# Meeting an Arginine-Rich Surface: Substitutions on a Small Helical Binder

How does a small protein hold on to a surface that is greasy in one place and strongly positive in another? The site studied here sets that problem. It offers an exposed tryptophan with a few aliphatic neighbors, a cluster of arginines, and loops whose backbone polar groups need partners. A binder has to supply nonpolar surface, negative charge and hydrogen bonds, each in its proper place.

The target is a reverse transcriptase-like protein from a Chloroflexota bacterium, and the binder is an 85-residue minibinder. Structures and outcomes alike are computed here; no assay stands behind any of them.

Target sequence: MIEITLVFEGGSRGNPGAGFGRYAIIKGNQRTVTHLEFGGTMTTPEAEYDTLITALETLVHQERASETALTIQGSSQLVVNQLKGIWRTREVRLRHRFDRVSDLLGQFRSVRLSRIPRERVTRLLKH

Starting binder sequence: MVEPEDLTLTELRVAYDVLSDADAALRAGDDQEAQSILNDVREQLAGSDEPDLPLILVAQAKDDDAIERSYRAVRAELERVEAAQ

This is the structural model for those sequences.
Amino acid sequence: MIEITLVFEGGSRGNPGAGFGRYAIIKGNQRTVTHLEFGGTMTTPEAEYDTLITALETLVHQERASETALTIQGSSQLVVNQLKGIWRTREVRLRHRFDRVSDLLGQFRSVRLSRIPRERVTRLLKH
Amino acid sequence: MVEPEDLTLTELRVAYDVLSDADAALRAGDDQEAQSILNDVREQLAGSDEPDLPLILVAQAKDDDAIERSYRAVRAELERVEAAQ
């Protein structure tokens, strides 16, 4: 059993605006942080989703996903609750992203998704 | 105006979960976190074409005092409904 924690956040400069994101992959005592610039104009929820998608695609290619118990943590009520099925995802631009995340999550042995406070995400994403 | 008594048990739990996160942020002195949570709720409502009563109730909280009042009111109604089961 491989145990990985993924922490993510995304944003945009202006909402909508230039999208960016960061994510951390935590495995045992190792932590790597990746910074992303998406370019173009996007909303903050879109950048949150795209950060998560990029991180999940990286994990699927680098790890044995079917043997991985994945814990995902972020501070966005919107993204976390939509992915948990508690909030509906109706906007087409978010629905496509939701569907892609759902496909990627299905490749892991198990997934636990939780919201944590923004301050905690910020600390986990610093060096 | 949506009141806690307008919500089903499931809807009360949805409102409670969001409000408890916002209230916890206020108790930690992180007003920006609490407002970010409420902004997420408002963004979710803007994308919906049907009423979402628990989120409408949360969005009615316009300032820190209103968040605390809504949290306490929803918690009280949730406890009352659960005790009646």

In the starting model, binder helix 2 carries much of the interface. Its E33 faces target R115 and R118, its I37 and D40 lie along target Q77, and its V41 and Q44 meet target W87. Helix 1 adds V14 and D21, helix 3 adds L55, and the loop residues D30 and E50 pair with target arginines. Each variant below is compared with the running best, which at first is this starting design.

## Q44→I

Problem: We are thinking about Q44→I for the binder. Q44, on helix 2, hydrogen-bonds to target Q82 and to the backbone of target R88, and it also packs against target W87. Is the substitution worth it?

Solution: Probably not; binding is predicted to fall by a large margin, and Q44 stays. The model gives no trustworthy placement for I44, so its contacts can't be read. A likely reason is polarity: isoleucine can still be greasy near W87, but its side chain can't hydrogen-bond.

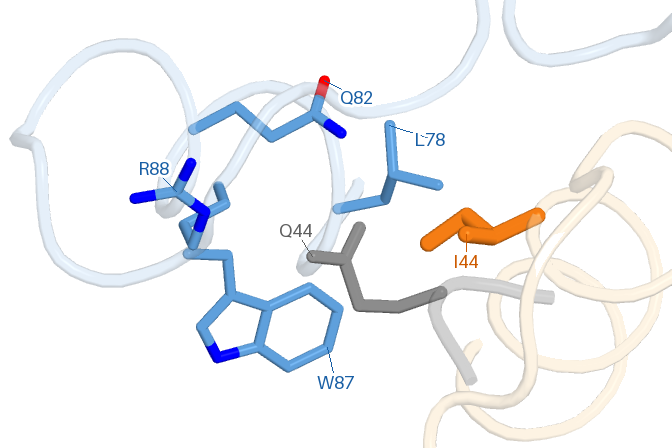
Close-up of Q44→I, with the old side chain in gray, the new one in orange and target residues L78, Q82, W87 and R88 in blue. Here and below, any dashes link polar atoms that lie close in one sampled model; some don't hold up in repeat predictions, and the text doesn't count them.

## L55→V

Problem: Does the L55→V variant gain or lose affinity for the target compared with the running best? L55 is on helix 3, where it packs on target W87.

Solution: It is predicted to lose affinity, so L55 stays. V55 has no reliable modelled position. Valine is just as nonpolar but smaller, so it probably covers less of the tryptophan.

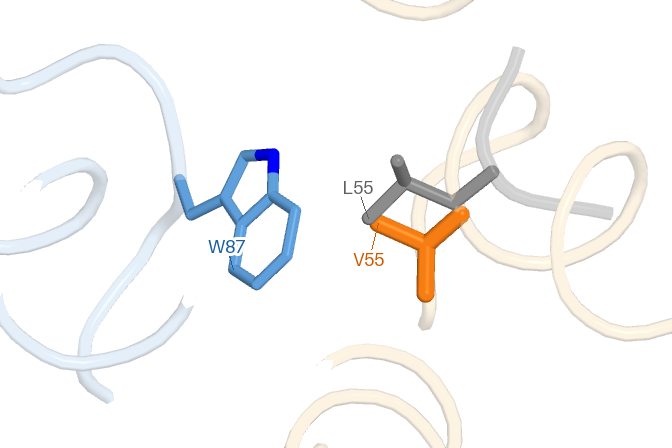
Close-up of L55→V beside target W87.

## E33→D

Problem: My supervisor asked me to check this one: is the E33→D version a better binder than the running best? E33, on helix 2, forms salt bridges with target R115 and R118, packs on P117 and R118, and hydrogen-bonds to the backbone of R118.

Solution: Yes, it is the better binder by prediction, and D33 is carried forward. D33 keeps the R115 salt bridge, the backbone hydrogen bond and the packing on R118, but gives up the salt bridge to R118 and the contact with P117. Nearby, binder Q32 now packs on and hydrogen-bonds to R118, and D40 gains a hydrogen bond to the backbone of target L78, while D21 loses its salt bridge with R115. Perhaps the shorter acid lets its neighbors settle better.

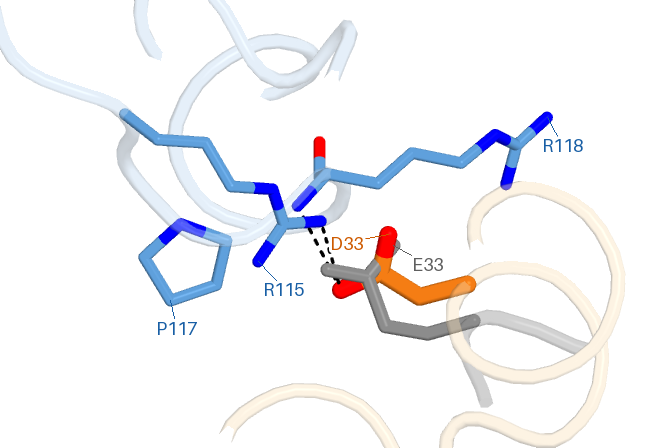
Close-up of E33→D with target residues R115, P117 and R118.

## S36→D

Problem: Is the S36→D variant worse at binding than the running best? S36 is on helix 2, one turn along from D33, and has no steady contact with the target.

Solution: No, it is predicted to be better, and D36 joins D33 in the running best. The visible change is modest: D36 only grazes target R118, and Q32 loses its hydrogen bond to that arginine while still packing on it. The gain may come from placing a negative charge near a positive one.

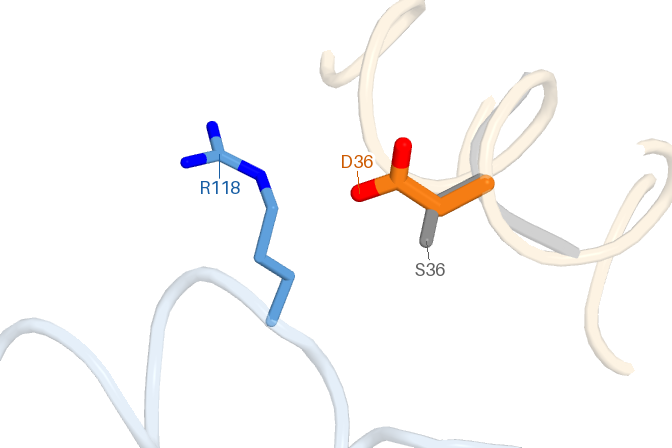
Close-up of S36→D with target residue R118.

## Q32→E

Problem: Is the interaction with the target likely to be reinforced by Q32→E? Q32 sits at the start of helix 2 and packs on target R118.

Solution: No, it is likely undermined, and badly; Q32 stays. Yet the model shows E32 making a salt bridge with R118, and D36 making one too. These contacts don't explain the predicted loss. The variant is a useful warning that an added salt bridge does not guarantee tighter binding.

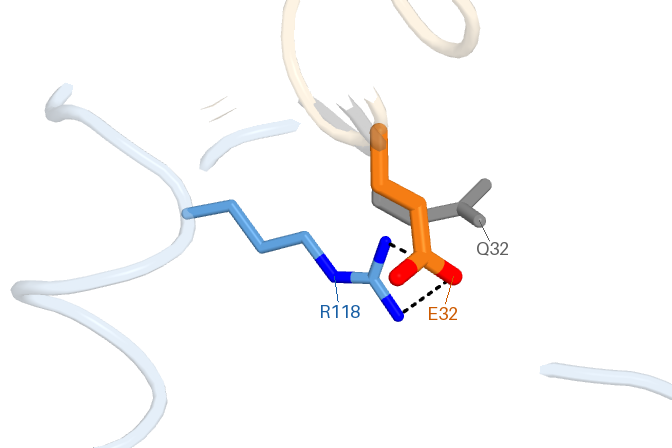
Close-up of Q32→E with target residue R118.

## I37→T

Problem: Now consider I37→T. I37, in the middle of helix 2, packs on target Q77 and R115. Is the change worth making?

Solution: Probably not; weaker binding is predicted, and I37 stays. T37 still packs on Q77 but no longer on R115. D21 regains its salt bridge with R115, which evidently doesn't make up the difference. Threonine is more polar than isoleucine, so it likely gives less nonpolar contact here.

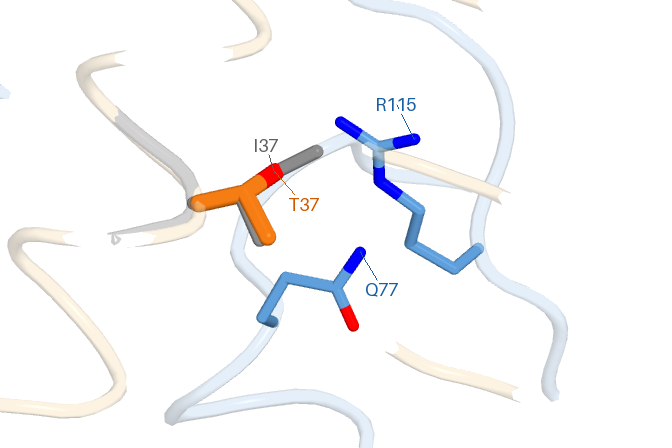
Close-up of I37→T with target residues Q77 and R115.

## D33→E

Problem: With D36 now in place, does returning position 33 to glutamate, D33→E, gain or lose affinity? D33 has a salt bridge with target R115, a hydrogen bond to the backbone of R118, and packing on R118.

Solution: It loses affinity, by a large predicted margin, so D33 stays. E33 keeps all of those contacts and adds packing on P117, while D21 and D36 gain salt bridges with R115 and R118. The one listed loss is D40's hydrogen bond to the backbone of target L78. The charge is unchanged, so the extra length of glutamate is the likelier culprit.

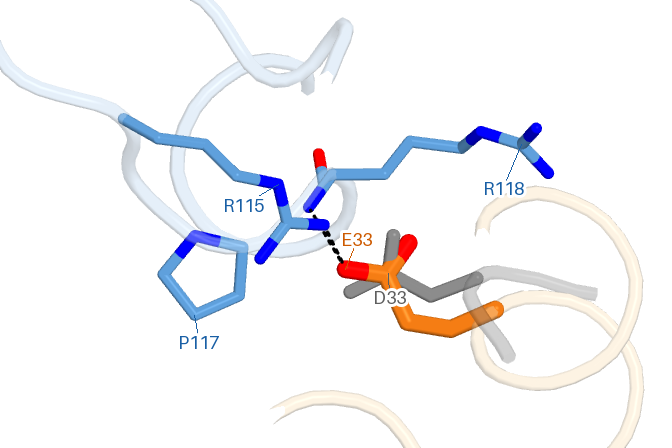
Close-up of D33→E with target residues R115, P117 and R118.

## D33→F

Problem: Another check at the same helix 2 position: is the D33→F version a better binder than the running best? It would replace the acid that pairs with target R115 and hydrogen-bonds to the backbone of R118.

Solution: No, it is a much poorer binder by prediction, and D33 stays. The model offers no dependable pose for F33. Phenylalanine has no charge to set against the arginines, which probably accounts for much of the loss.

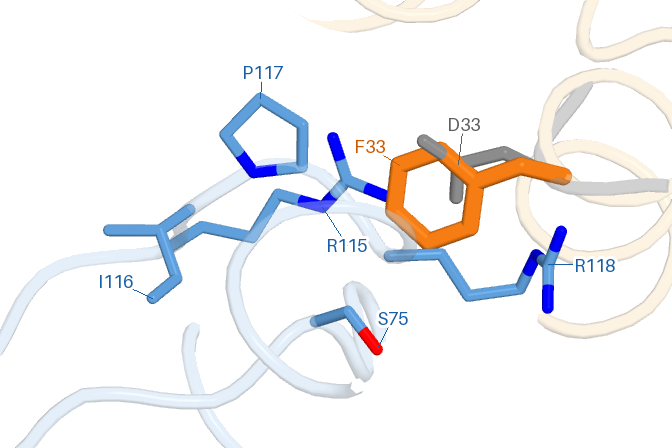
Close-up of D33→F, the variant laid onto the earlier design's pose, with target residues S75, R115, I116, P117 and R118.

## D36→G

Problem: Is the D36→G variant worse at binding than the running best? D36, on helix 2, only lightly touches target R118.

Solution: Yes, far worse by prediction, so D36 stays. G36 also just grazes R118, but the surroundings shift. D30 swaps its salt bridge with R118 for a hydrogen bond to the backbone of target E119, Q32 stops packing on R118, and D33 begins to pack on P117. Losing a negative charge close to R118 is a plausible cause.

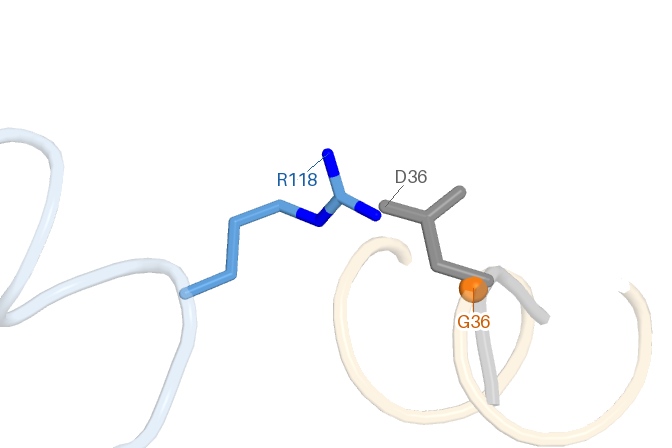
Close-up of D36→G with target residue R118.

## V18→A

Problem: Is binding likely to be reinforced by V18→A? V18 is on helix 1 and makes only slight contact with target Q77 and W87.

Solution: No, it is likely undermined, with a large predicted loss; V18 stays. A18 still brushes Q77 but no longer reaches W87. Alanine is smaller, so it probably leaves nonpolar surface less well covered.

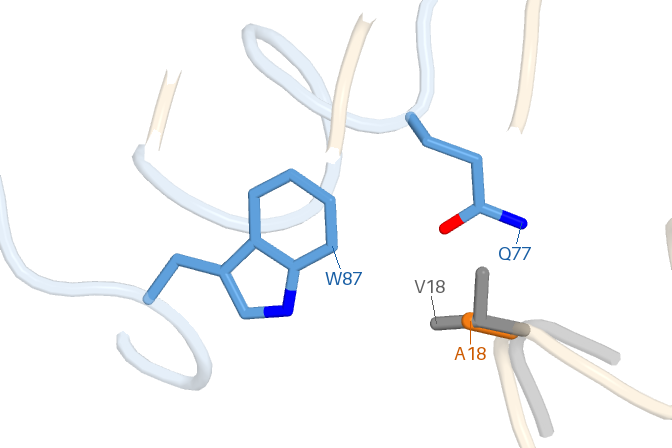
Close-up of V18→A with target residues Q77 and W87.

## D21→S

Problem: What about D21→S? D21, on helix 1, hydrogen-bonds to target Q77 in the running best. Would serine be worth trying?

Solution: Probably not; binding is predicted to fall, and D21 stays. S21 makes only faint contact with Q77 and R115, without the hydrogen bond. Serine also lacks the negative charge that suits a site next to an arginine, which may add to the loss.

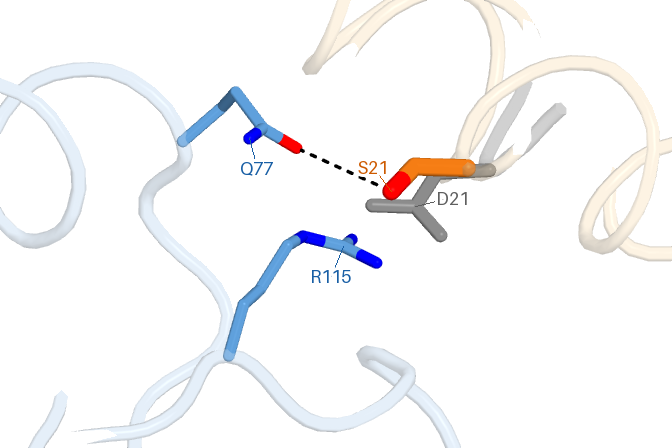
Close-up of D21→S with target residues Q77 and R115.

## E43→D

Problem: Does the E43→D variant gain or lose affinity compared with the running best? E43, on helix 2, hydrogen-bonds to target N15 and packs on target P45.

Solution: Neither; predicted affinity is about the same, and E43 stays in the running best. D43 still packs on P45 but drops the hydrogen bond to N15. That bond may therefore contribute little.

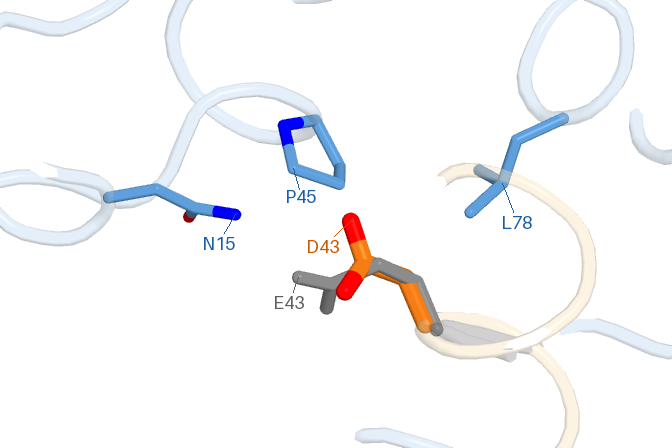
Close-up of E43→D with target residues N15, P45 and L78.

## D33→Y

Problem: One more request from my supervisor: is the D33→Y version a better binder than the running best? Tyrosine is aromatic like phenylalanine but carries a hydroxyl group, and it would take the place of the acid facing target R115 and R118.

Solution: No, it is predicted to be far poorer, and D33 stays. Y33 packs on R118 and hydrogen-bonds to the backbone of target S75, but the salt bridge with R115 is gone. D21 picks up a salt bridge with R115, while Q32 and I37 lose their packing on R118 and R115. As with phenylalanine, the missing negative charge is a likely reason.

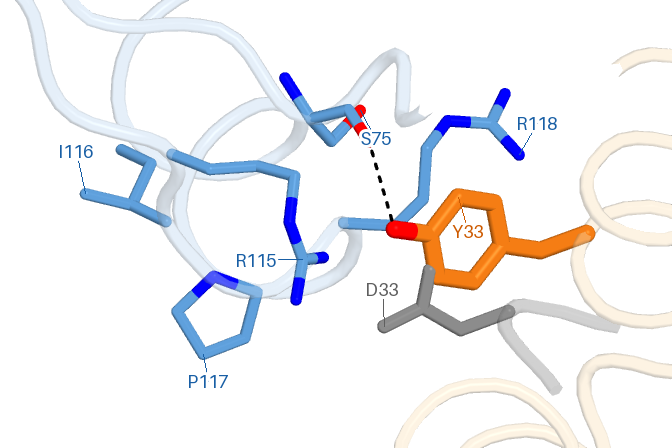
Close-up of D33→Y with target residues S75, R115, I116, P117 and R118.

## E43→Y

Problem: Is the E43→Y variant worse at binding than the running best? E43 has its hydrogen bond to target N15 and its packing on P45.

Solution: No, it is predicted to be better, and Y43 is carried forward with D33 and D36. Y43 gives up the N15 hydrogen bond and packs on target T43, P45, L78 and L94. A large aromatic side chain probably suits this mostly nonpolar patch better than a charged one.

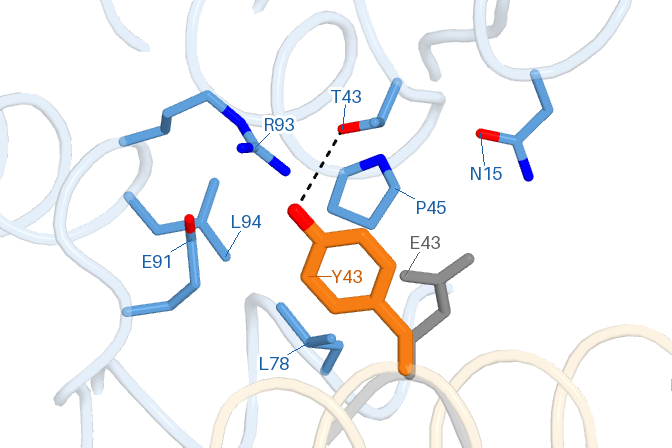
Close-up of E43→Y with target residues N15, T43, P45, L78, E91, R93 and L94.

## I37→L

Problem: Is the interaction likely to be reinforced by I37→L? I37 packs on target Q77 and R115 from helix 2, and leucine is an equally greasy isomer.

Solution: No, it is likely undermined, by a large margin, so I37 stays. L37 packs on the same two residues. V18 gains packing on Q77 and D40 loses it. These small shifts don't clearly explain so large a drop; the different branching of the side chain may matter.

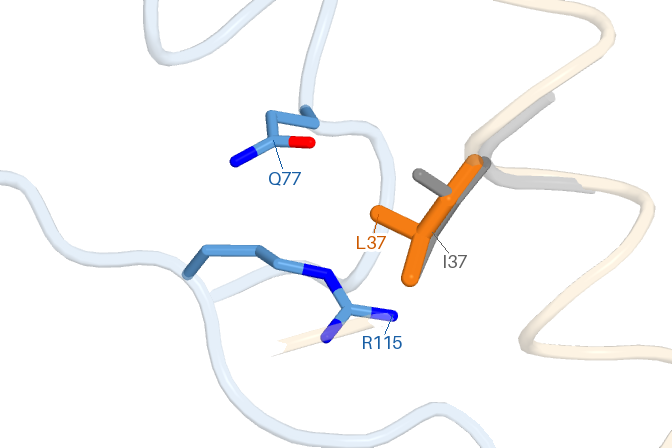
Close-up of I37→L with target residues Q77 and R115.

## G47→S

Problem: Consider G47→S, toward the end of helix 2, where G47 barely meets target R90 and E91. Is it worth it?

Solution: Not for binding; no real change is expected, and G47 stays. S47 touches the same two residues just as lightly, and V14 gains packing on target I86. A small polar group at the fringe of the interface probably has little to act on.

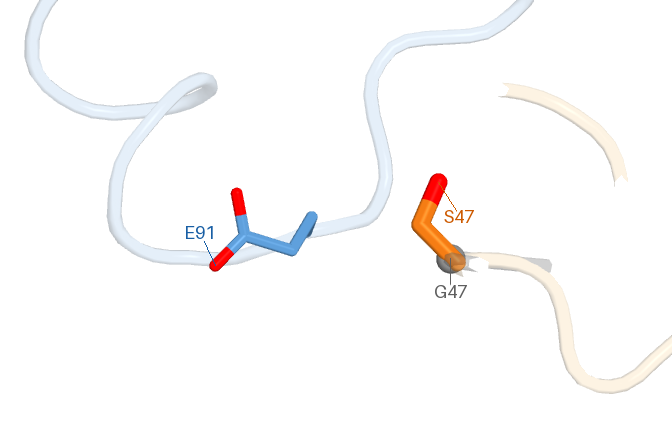
Close-up of G47→S with target residue E91.

## D40→I

Problem: Does the D40→I variant gain or lose affinity compared with the running best? D40, on helix 2, hydrogen-bonds to the backbone of target Q77 and L78 and packs on Q77, L78 and W87.

Solution: It is predicted to lose a great deal of affinity, so D40 stays. I40 can't be placed with confidence. Its side chain has no means of hydrogen bonding, so the target's backbone groups probably go unsatisfied.

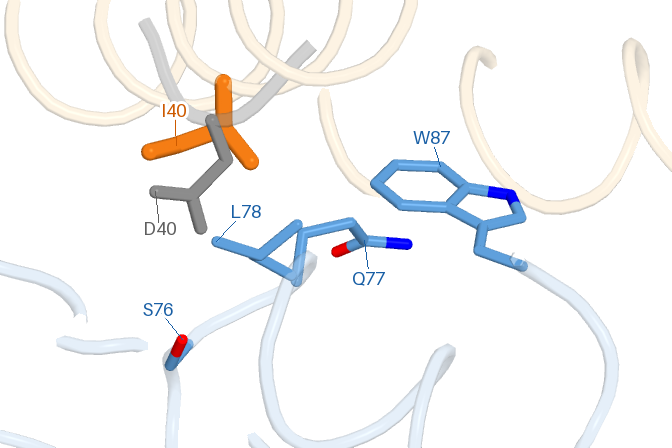
Close-up of D40→I with target residues S76, Q77, L78 and W87.

## D40→T

Problem: Threonine, unlike isoleucine, can hydrogen-bond. Is the D40→T version, then, a better binder than the running best, which has D40 bonded to the backbone of target Q77 and L78?

Solution: No, it is a much poorer binder by prediction, and D40 stays. Again the model yields no firm pose. A hydroxyl seems not to replace the carboxylate here, perhaps because it offers less hydrogen-bonding capacity and no charge.

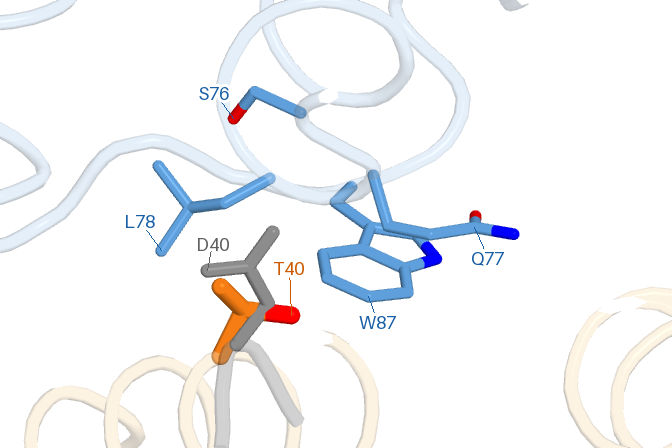
Close-up of D40→T with target residues S76, Q77, L78 and W87.

## D36→F

Problem: Is the D36→F variant worse at binding than the running best? It would replace the acid that grazes target R118 with a large aromatic ring.

Solution: Yes, far worse by prediction, and D36 stays. F36 finds no steady contact with the target, and Q32 hydrogen-bonds to R118 instead of packing on it. Losing the negative charge near R118 is a reason that would also fit the serine and glycine results at this position.

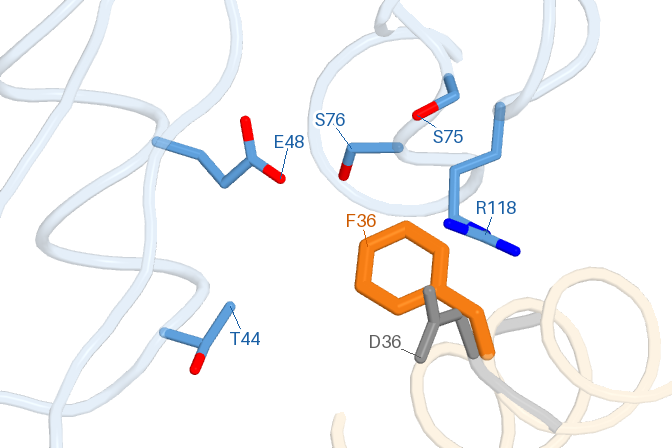
Close-up of D36→F with target residues T44, E48, S75, S76 and R118.

## The overall best design

The overall best is the starting design with E33→D + S36→D + E43→Y. It is predicted to bind far better than the start, and its modelled interface is confident. Each substitution is predicted to help when added to the design before it, but how the overall gain divides among them is not settled.

Final binder sequence: MVEPEDLTLTELRVAYDVLSDADAALRAGDDQDAQDILNDVRYQLAGSDEPDLPLILVAQAKDDDAIERSYRAVRAELERVEAAQ

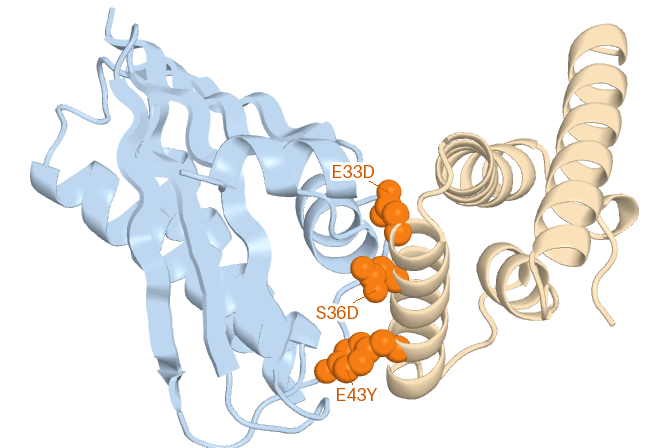
The whole final complex, with the target in pale blue, the binder in pale orange and the side chains that differ from the start as orange spheres.

## What this target asks of a binder

The predictions favor a binder whose second helix changes character along its length. Near target R115 and R118 it needs negative charge, but of a particular size and in particular places. Position 33 favors aspartate: glutamate is predicted to be worse in both backgrounds, and the aromatics fare badly. Position 36 also favors aspartate, over serine, glycine and phenylalanine, though its contact with R118 is slight. More acid is not automatically better, since glutamate at position 32 is predicted to hurt despite its new salt bridge. On helix 1, D21 is preferred to serine.

In the middle of the helix, position 40 needs an aspartate that can hydrogen-bond to the backbone of target Q77 and L78; neither isoleucine nor threonine is predicted to stand in. Position 37 favors isoleucine, and even leucine is a poor substitute for reasons the contacts leave unclear.

Around target W87, the predictions favor keeping the full nonpolar bulk of L55 and V18, together with a glutamine at position 44 that both packs and hydrogen-bonds. Position 43 favors a tyrosine that can spread over target T43, P45, L78 and L94, whereas glutamate and aspartate there are nearly interchangeable. Position 47 tolerates glycine or serine.

The things to avoid are trimming nonpolar side chains near W87, removing acids that face the arginines, and judging a variant by its number of contacts alone. V14, D30, V41 and E50 also touch the target in the starting model, but no substitution tests them here, so their importance remains open.